# Nanobody replacements against an aspartate/glutamate racemase family protein

Target, an aspartate/glutamate racemase family protein from *Chelonobacter oris*: MKTIGVIGGMSPESTALYYSKINRGVNLYLGKNHSADLLLHSVDFETIVELQKNGEWVQAGQLLAQSAVMLEKMGADGLLLAA

Starting nanobody, numbered sequentially along the chain: QVQLVESGGGLVQAGGSLRLSCAVSGRTSSISFVGWFRQAPGKEREFVAGIYLKFGLTYVADSAKGRFTISRDNAKNSVYLQMDSLKPEDTALYYCAAISERLILYDKGADAYDYWGQGTQVTVSS

Predicted structure:
Amino acid sequence: MKTIGVIGGMSPESTALYYSKINRGVNLYLGKNHSADLLLHSVDFETIVELQKNGEWVQAGQLLAQSAVMLEKMGADGLLLAA
Amino acid sequence: QVQLVESGGGLVQAGGSLRLSCAVSGRTSSISFVGWFRQAPGKEREFVAGIYLKFGLTYVADSAKGRFTISRDNAKNSVYLQMDSLKPEDTALYYCAAISERLILYDKGADAYDYWGQGTQVTVSS
């Protein structure tokens, strides 16, 4: 896998852990100073919290779809949801 | 256990259309993403199109953009690949495949896929 896309921000704290785990995993696999070629879209957490509170799952899906389209266009070869 | 069965392949003239079907059975609730791959003789499998089932997000490889459309029918547990404006270069064995990992929204690498169909042949005559 060349470029890893990540949709995060849900929460910012959990996304930081995913960032570290992804880079550690790539380094363990490839050695030396290898790290992930990574594109991250960290959404505004309050936006997600409000949608969840209101049960607005269609709107949550649309927000994730926008992020997915952006990351794919930027060259992500795969997309992960860091939640 | 998940089983995938492709159908709809065949022989078609250049410029024609085919619709491939992927029937998904077994533990279908565990499947997050369904993708179509193709393999021409002497080549590696390549991603063609895919759909993230929860939100209906679709992805189409550059070689197929504008010509192929992926869709689903939840009632039939089926995913379809509509192939229009077919070219001889589209000749290949077409596979559907599925990912069970819920956090993967999209992956064009075959290694991410847990389940594979047996394939259906598409042949486009010039």

All structures and outcomes here are computed predictions, and no binding has been measured.

## Step 1: Leu105→Asn

What happens when a polar amide replaces this leucine in the binder's CDR3 loop?

Result: The design is far less likely to bind, by the model. Leu105 rests against target Leu79 and Leu81 and shares a backbone hydrogen bond with Leu79. The variant cannot be placed reliably, probably because asparagine suits this hydrophobic patch poorly.

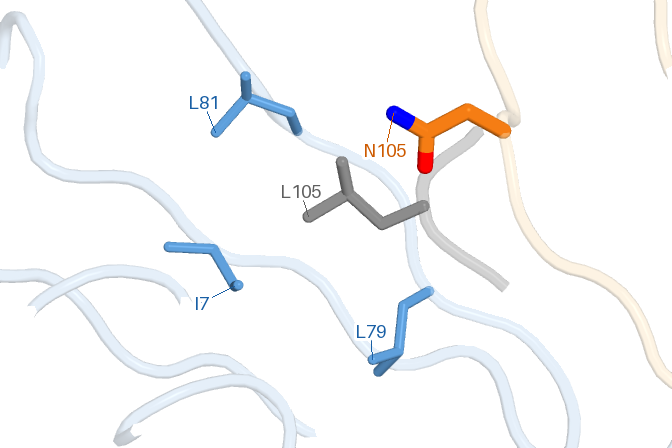
Leu105→Asn overlaid on the earlier pose, with the old side chain gray, the new one orange, and target Ile7, Leu79 and Leu81 blue. Dashes in these pictures mark polar contacts in a single prediction; the text counts only contacts that most of the models share.

## Step 2: Leu103→Phe, Ile104→Arg, Tyr106→Phe, Asp107→Phe

How does CDR3 respond to three phenylalanines and an arginine?

Result: The modelled interaction gets much weaker. The original segment pairs its backbone with target Leu79 and Leu81, like a neighboring strand. The variant has no dependable pose, so no single cause can be identified.

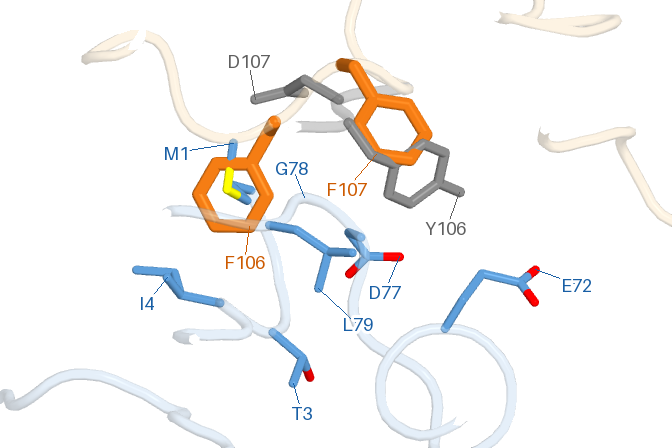
Tyr106→Phe and Asp107→Phe overlaid on the earlier pose, near target Glu72 and Gly78.

## Step 3: Phe55→Val, Leu57→His, Leu103→Lys, Tyr106→Trp

What if CDR2 and CDR3 change together?

Result: By the model, binding becomes less likely. Lys103 adds hydrogen bonds to target Tyr18 and Ala83, while His57 reaches target Val69 and Trp106 target Ala76. However, Val55 loses the phenylalanine's packing against Gly61 and Leu64 on the target helix, which may outweigh those gains.

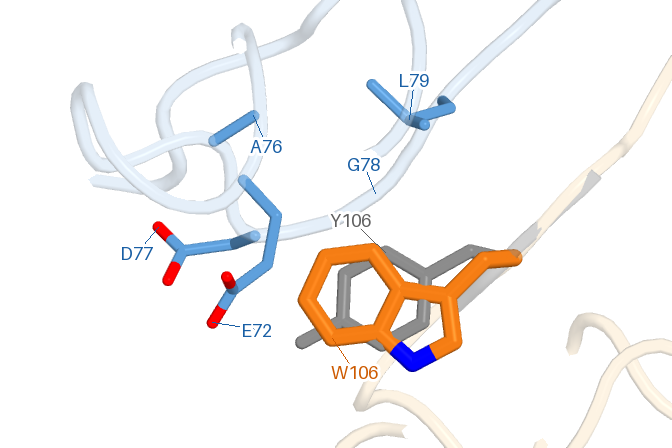
Tyr106→Trp beside target Glu72, Ala76 and Leu79.

## Step 4: Phe55→Tyr, Leu57→Phe, Tyr59→Phe, Leu103→Trp

What do four aromatic replacements do?

Result: The modelled interaction stays about the same, so the starting design remains the current lead. Phe57 adds target Ala68, Phe59 adds target Leu79, and Trp103 trades target Tyr18 for Leu80. The extra contacts bring no evident net benefit.

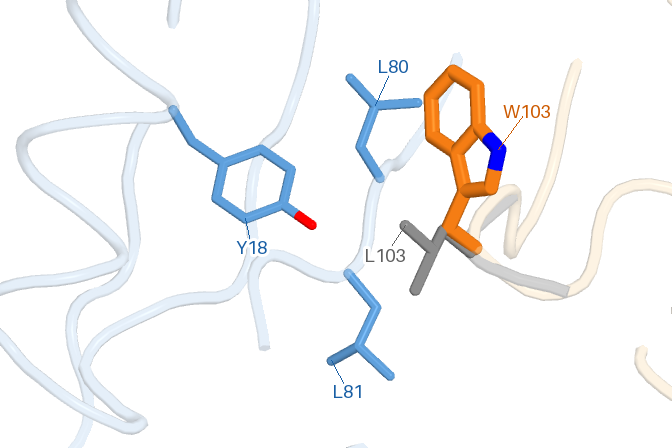
Leu103→Trp with target Tyr18, Leu80 and Leu81.

## Step 5: Tyr106→Phe

Does removing one CDR3 hydroxyl matter?

Result: The modelled interaction gets stronger, and this becomes the current lead. The ring keeps its contacts with target Glu72, Asp77, Gly78 and Leu79 and adds Ala76. Binder Lys108 also gains a salt bridge to target Glu72. Without the hydroxyl, the ring may settle more comfortably between helix and strand.

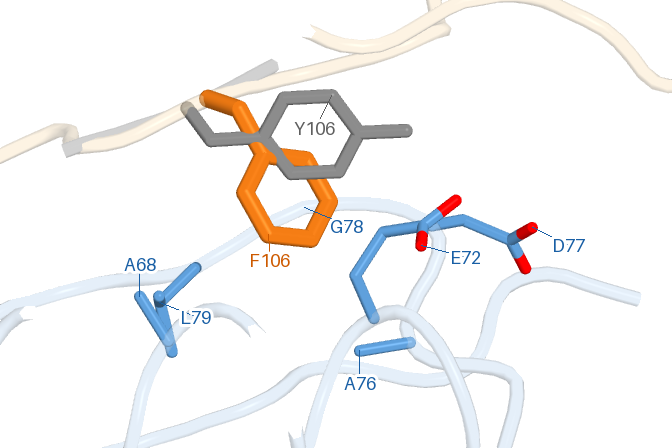
Tyr106→Phe among target Glu72, Ala76 and Leu79.

## Step 6: Phe55→Tyr, Leu103→Arg, Leu105→Val, Lys108→Asp

How does a set that includes a CDR3 charge reversal fare?

Result: Binding is far less likely in the model. The backbone hydrogen bonds survive, but Asp108 loses the salt bridge to target Glu72 and puts a negative charge beside target Asp77. Repulsion is a plausible cause, though it is not tested alone.

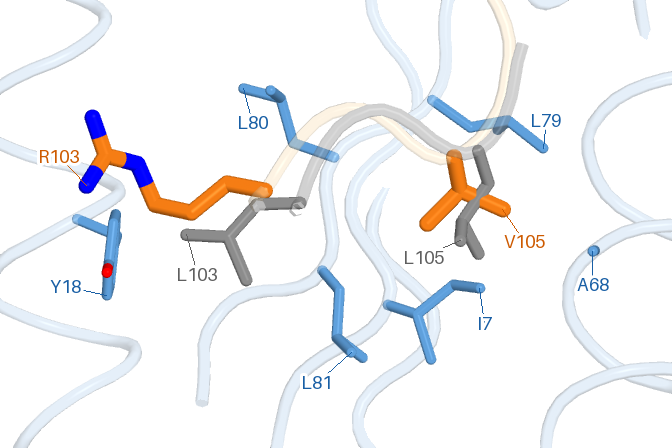
Leu103→Arg and Leu105→Val near target Tyr18, Leu79 and Leu81.

## Step 7: Leu103→Gly

What follows from removing this CDR3 side chain?

Result: The predicted likelihood of binding is essentially unchanged, and Leu103 stays. In the current lead, it holds target Leu81 through a backbone hydrogen bond, which glycine also makes. The side chain therefore appears dispensable.

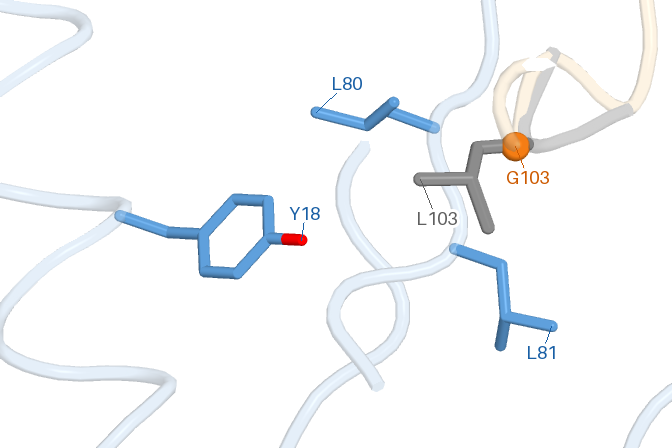
Leu103→Gly with target Tyr18, Leu80 and Leu81.

## Step 8: Leu57→Trp, Ser100→Thr, Leu105→Ile, Gly109→Asp

What comes of a large CDR2 ring plus three CDR3 replacements?

Result: The design is more likely to bind, by the model, and all four carry forward. Leu57 touches target Ala65 and Val69, whereas Trp57 covers target Leu64, Ala65 and Ala68, where the small alanines plausibly leave room for a broad ring. Ile105 keeps the leucine's contacts, Asp109 grazes target Lys2, and Thr100 makes no lasting contact. Their separate contributions are unknown.

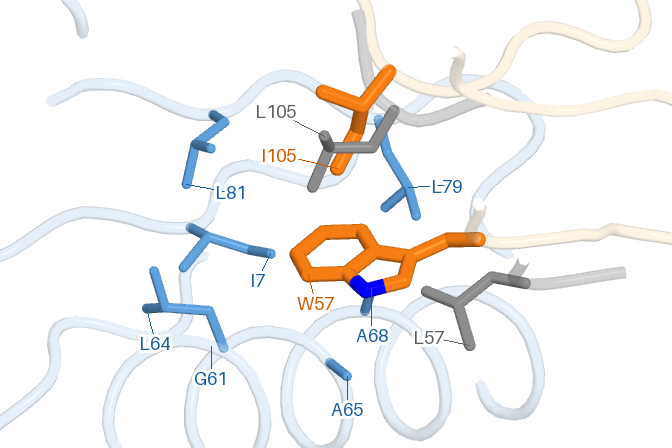
Leu105→Ile and Leu57→Trp against target Leu64, Ala65, Ala68, Leu79 and Leu81.

## Step 9: Tyr52→Leu, Leu103→Phe, Phe106→Arg, Asp107→His

What if arginine takes position 106 amid three other replacements?

Result: The modelled interaction weakens sharply, and no reliable pose emerges. The set removes the ring lying between target Glu72 and Leu79, along with Asp107's salt bridge to target Lys2. Either loss could contribute.

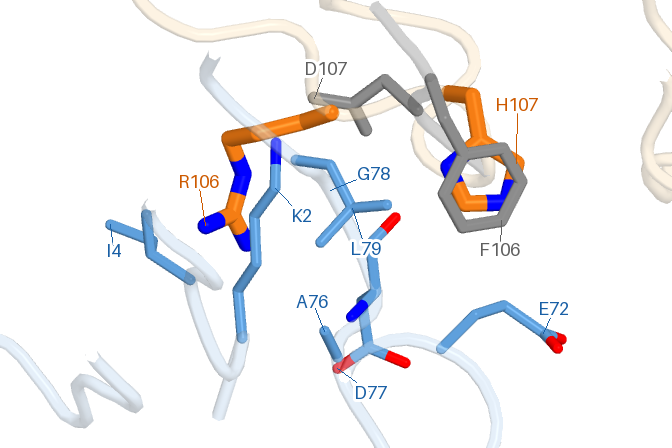
Phe106→Arg and Asp107→His overlaid on the earlier pose, near target Lys2, Glu72 and Leu79.

## Step 10: Phe33→Ser, Tyr59→Thr, Leu103→Gly, Asp114→Ala

How do smaller side chains across all three CDRs fare?

Result: The modelled interaction strengthens, making this the current lead. Position 59 shifts from target Leu79 to Glu72, and Gly103 keeps its backbone bond while giving up target Tyr18. Binder Tyr52 and Phe55 now meet target Leu81, and the binder's framework Lys65 forms a salt bridge with target Glu72. Positions 33 and 114 have no stable target contact. The trimming as a whole may let the binder seat differently.

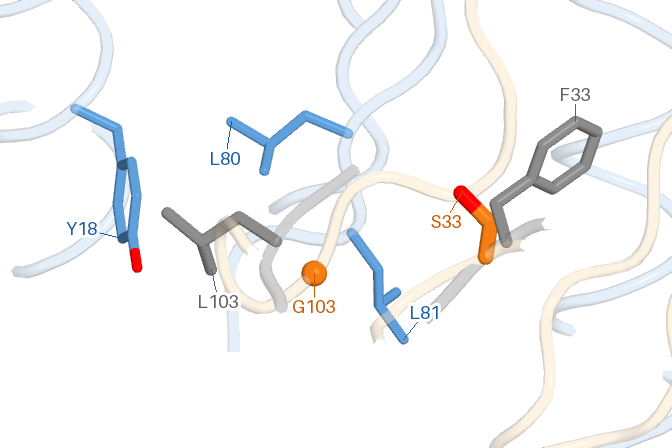
Leu103→Gly and Phe33→Ser, with target Tyr18, Leu80 and Leu81.

## Step 11: Tyr52→Ile, Arg102→Phe, Ile105→Val, Phe106→Gln

What is the effect of reworking residues along the target strand?

Result: The model makes binding much less likely and finds no convincing placement. In the current lead, Tyr52, Ile105 and Phe106 together cover target Leu79 and Leu81. Smaller or more polar side chains probably cover these leucines less well.

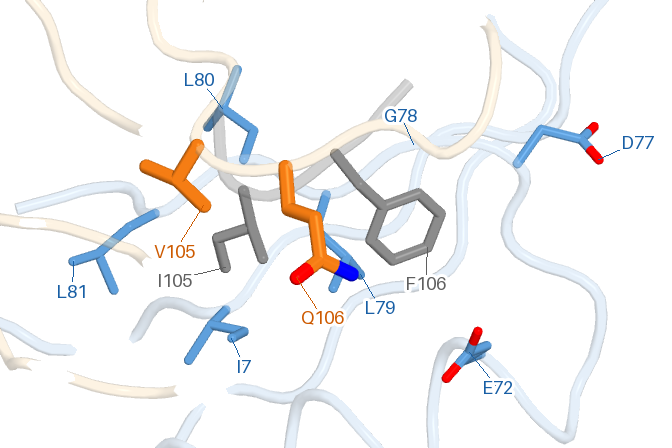
Phe106→Gln and Ile105→Val overlaid on the earlier pose, near target Glu72, Leu79 and Leu81.

## Step 12: Trp57→Leu, Thr59→Tyr, Ile105→Leu, Phe106→Tyr

What happens when four positions return to their starting residues?

Result: A much weaker interaction is predicted. Leu57 keeps target Ala65 but loses Leu64 and Ala68, while Leu105 matches the isoleucine's contacts. Tyr106 gains a hydrogen bond to the backbone of target Ala76 but leaves Asp77. Lost packing may count for more than the new bond.

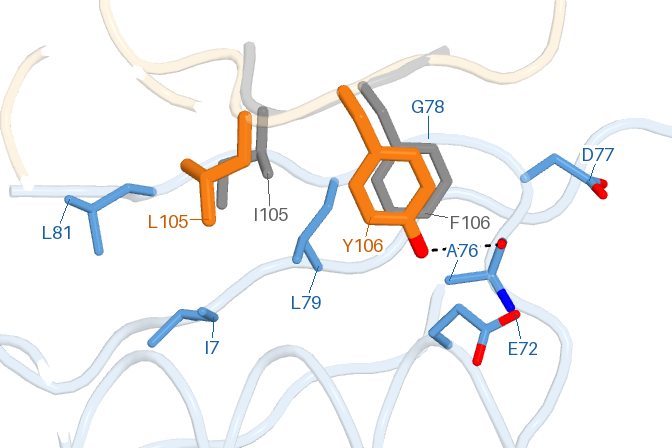
Phe106→Tyr and Ile105→Leu beside target Ala76, Leu79 and Leu81.

## Step 13: Phe55→Tyr, Arg102→Phe, Ile104→Leu, Asp107→Gln

What if two conservative replacements accompany the removal of two charges?

Result: This variant is far less likely to bind, by the model. Leu104 still touches target Leu80, but Tyr55 only brushes target Leu81, and neutral Gln107 loses the salt bridge to target Lys2. Binder Lys65 also loses its bridge to target Glu72, suggesting that charge pairing matters here.

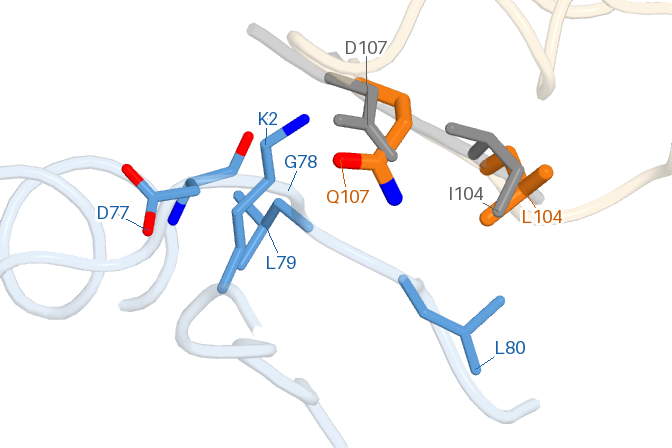
Asp107→Gln and Ile104→Leu near target Lys2, Gly78 and Leu80.

## Step 14: Phe55→Tyr, Phe106→Val, Asp107→Glu, Lys108→Thr

How does the binder take three consecutive CDR3 replacements and one in CDR2?

Result: The modelled interaction becomes far weaker, with no trustworthy pose. Valine lacks the reach of Phe106, and threonine cannot reproduce Lys108's salt bridge to target Glu72, so both are plausible contributors.

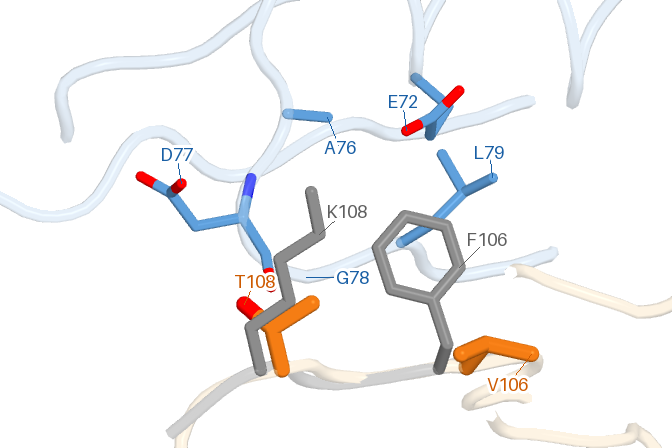
Phe106→Val and Lys108→Thr overlaid on the earlier pose, near target Glu72 and Asp77.

## Step 15: Tyr52→His, Trp57→Leu, Asp107→Ala, Asp109→Gly

What do smaller CDR2 residues and a less acidic CDR3 bring?

Result: Predicted binding becomes much less likely. His52 lets go of target Leu81, Leu57 retains only target Ala65, and Ala107 cannot pair with target Lys2. Target Glu72 gains a hydrogen bond from binder Thr59 but loses its bridge to binder Lys65. Losses of both packing and charge pairing probably matter.

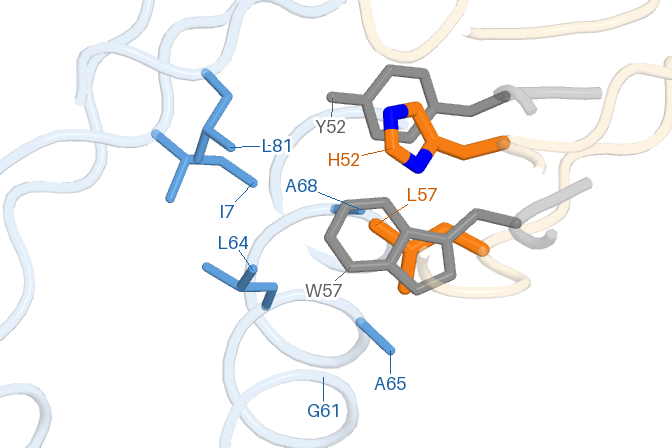
Trp57→Leu and Tyr52→His with target Leu64, Ala65, Ala68 and Leu81.

## Step 16: Gly103→Gln, Ile104→Ala, Phe106→Val, Asp107→Asn

What if bulk shifts along CDR3 toward position 103?

Result: The interaction weakens greatly in the model. Gln103 gains a hydrogen bond to target Tyr18, but Ala104 scarcely reaches target Leu80, Val106 keeps only target Leu79, and Asn107 loses the bridge to target Lys2. Backbone pairing persists, but seems insufficient without those side-chain contacts.

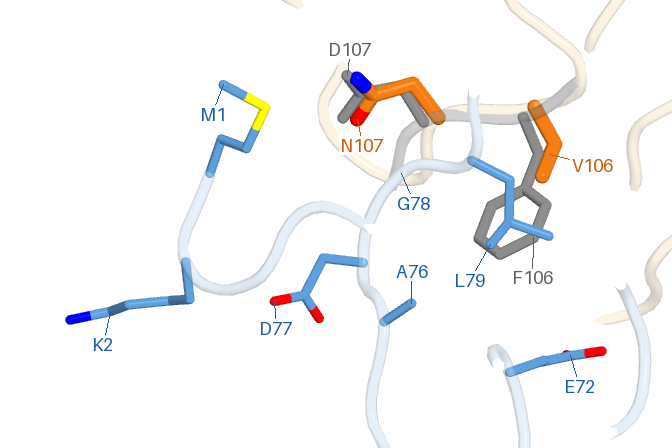
Phe106→Val and Asp107→Asn near target Lys2, Glu72 and Leu79.

## Step 17: Phe55→Arg, Gly103→Ser, Ile104→Phe, Asp107→Glu

How do longer side chains at these four positions fare?

Result: By the model, the design is much less likely to bind. Ser103 and Phe104 preserve the earlier contacts, but Arg55 only skims target Leu81. Glu107 loses the bridge to target Lys2 despite keeping its charge, and binder Lys65 and Lys108 both lose theirs to target Glu72. Geometry may matter as much as charge.

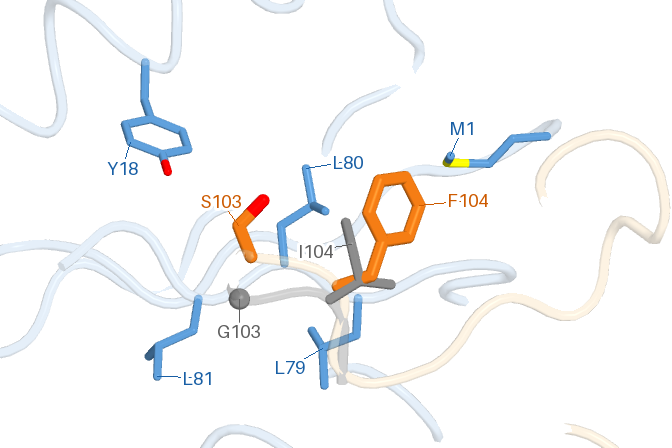
Gly103→Ser and Ile104→Phe beside target Tyr18, Leu80 and Leu81.

## What does this target want from a binder?

The best design overall comes from step 10 and is far more likely to bind than the start, by the model. It carries Phe33→Ser, Leu57→Trp, Tyr59→Thr, Ser100→Thr, Leu103→Gly, Leu105→Ile, Tyr106→Phe, Gly109→Asp and Asp114→Ala.

Final sequence: QVQLVESGGGLVQAGGSLRLSCAVSGRTSSISSVGWFRQAPGKEREFVAGIYLKFGWTTVADSAKGRFTISRDNAKNSVYLQMDSLKPEDTALYYCAAITERGIIFDKDADAYAYWGQGTQVTVSS

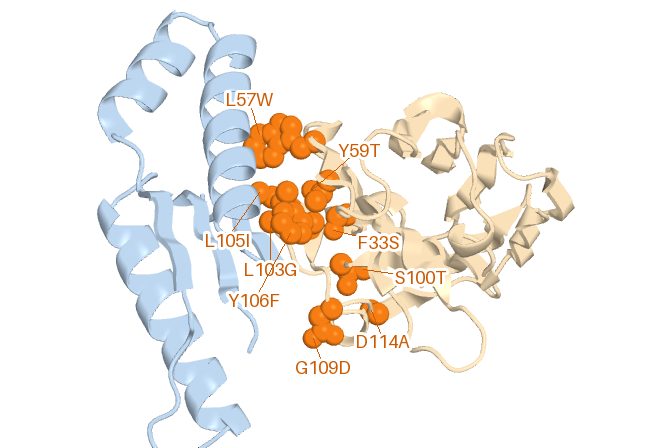
The final complex, with the target pale blue, the binder pale orange and side chains that differ from the start as orange spheres.

The predictions favor a CDR3 whose backbone pairs with target Asp77, Leu79 and Leu81. Single replacements support a hydrophobic residue at binder position 105 and phenylalanine over tyrosine at 106, while 103 needs no side chain.

Grouped replacements suggest, less directly, tryptophan at binder position 57 against the helix, aromatic rings at 52 and 55 over target Leu81, and a hydrophobic residue at 104 against target Leu80. Around this core, the model favors binder Asp107 opposite target Lys2, and binder Lys65 and Lys108 opposite target Glu72.

The predictions argue against asparagine at 105, and against sets that put a nonaromatic residue at 106, shrink Trp57, replace Asp107 or place an acid at 108.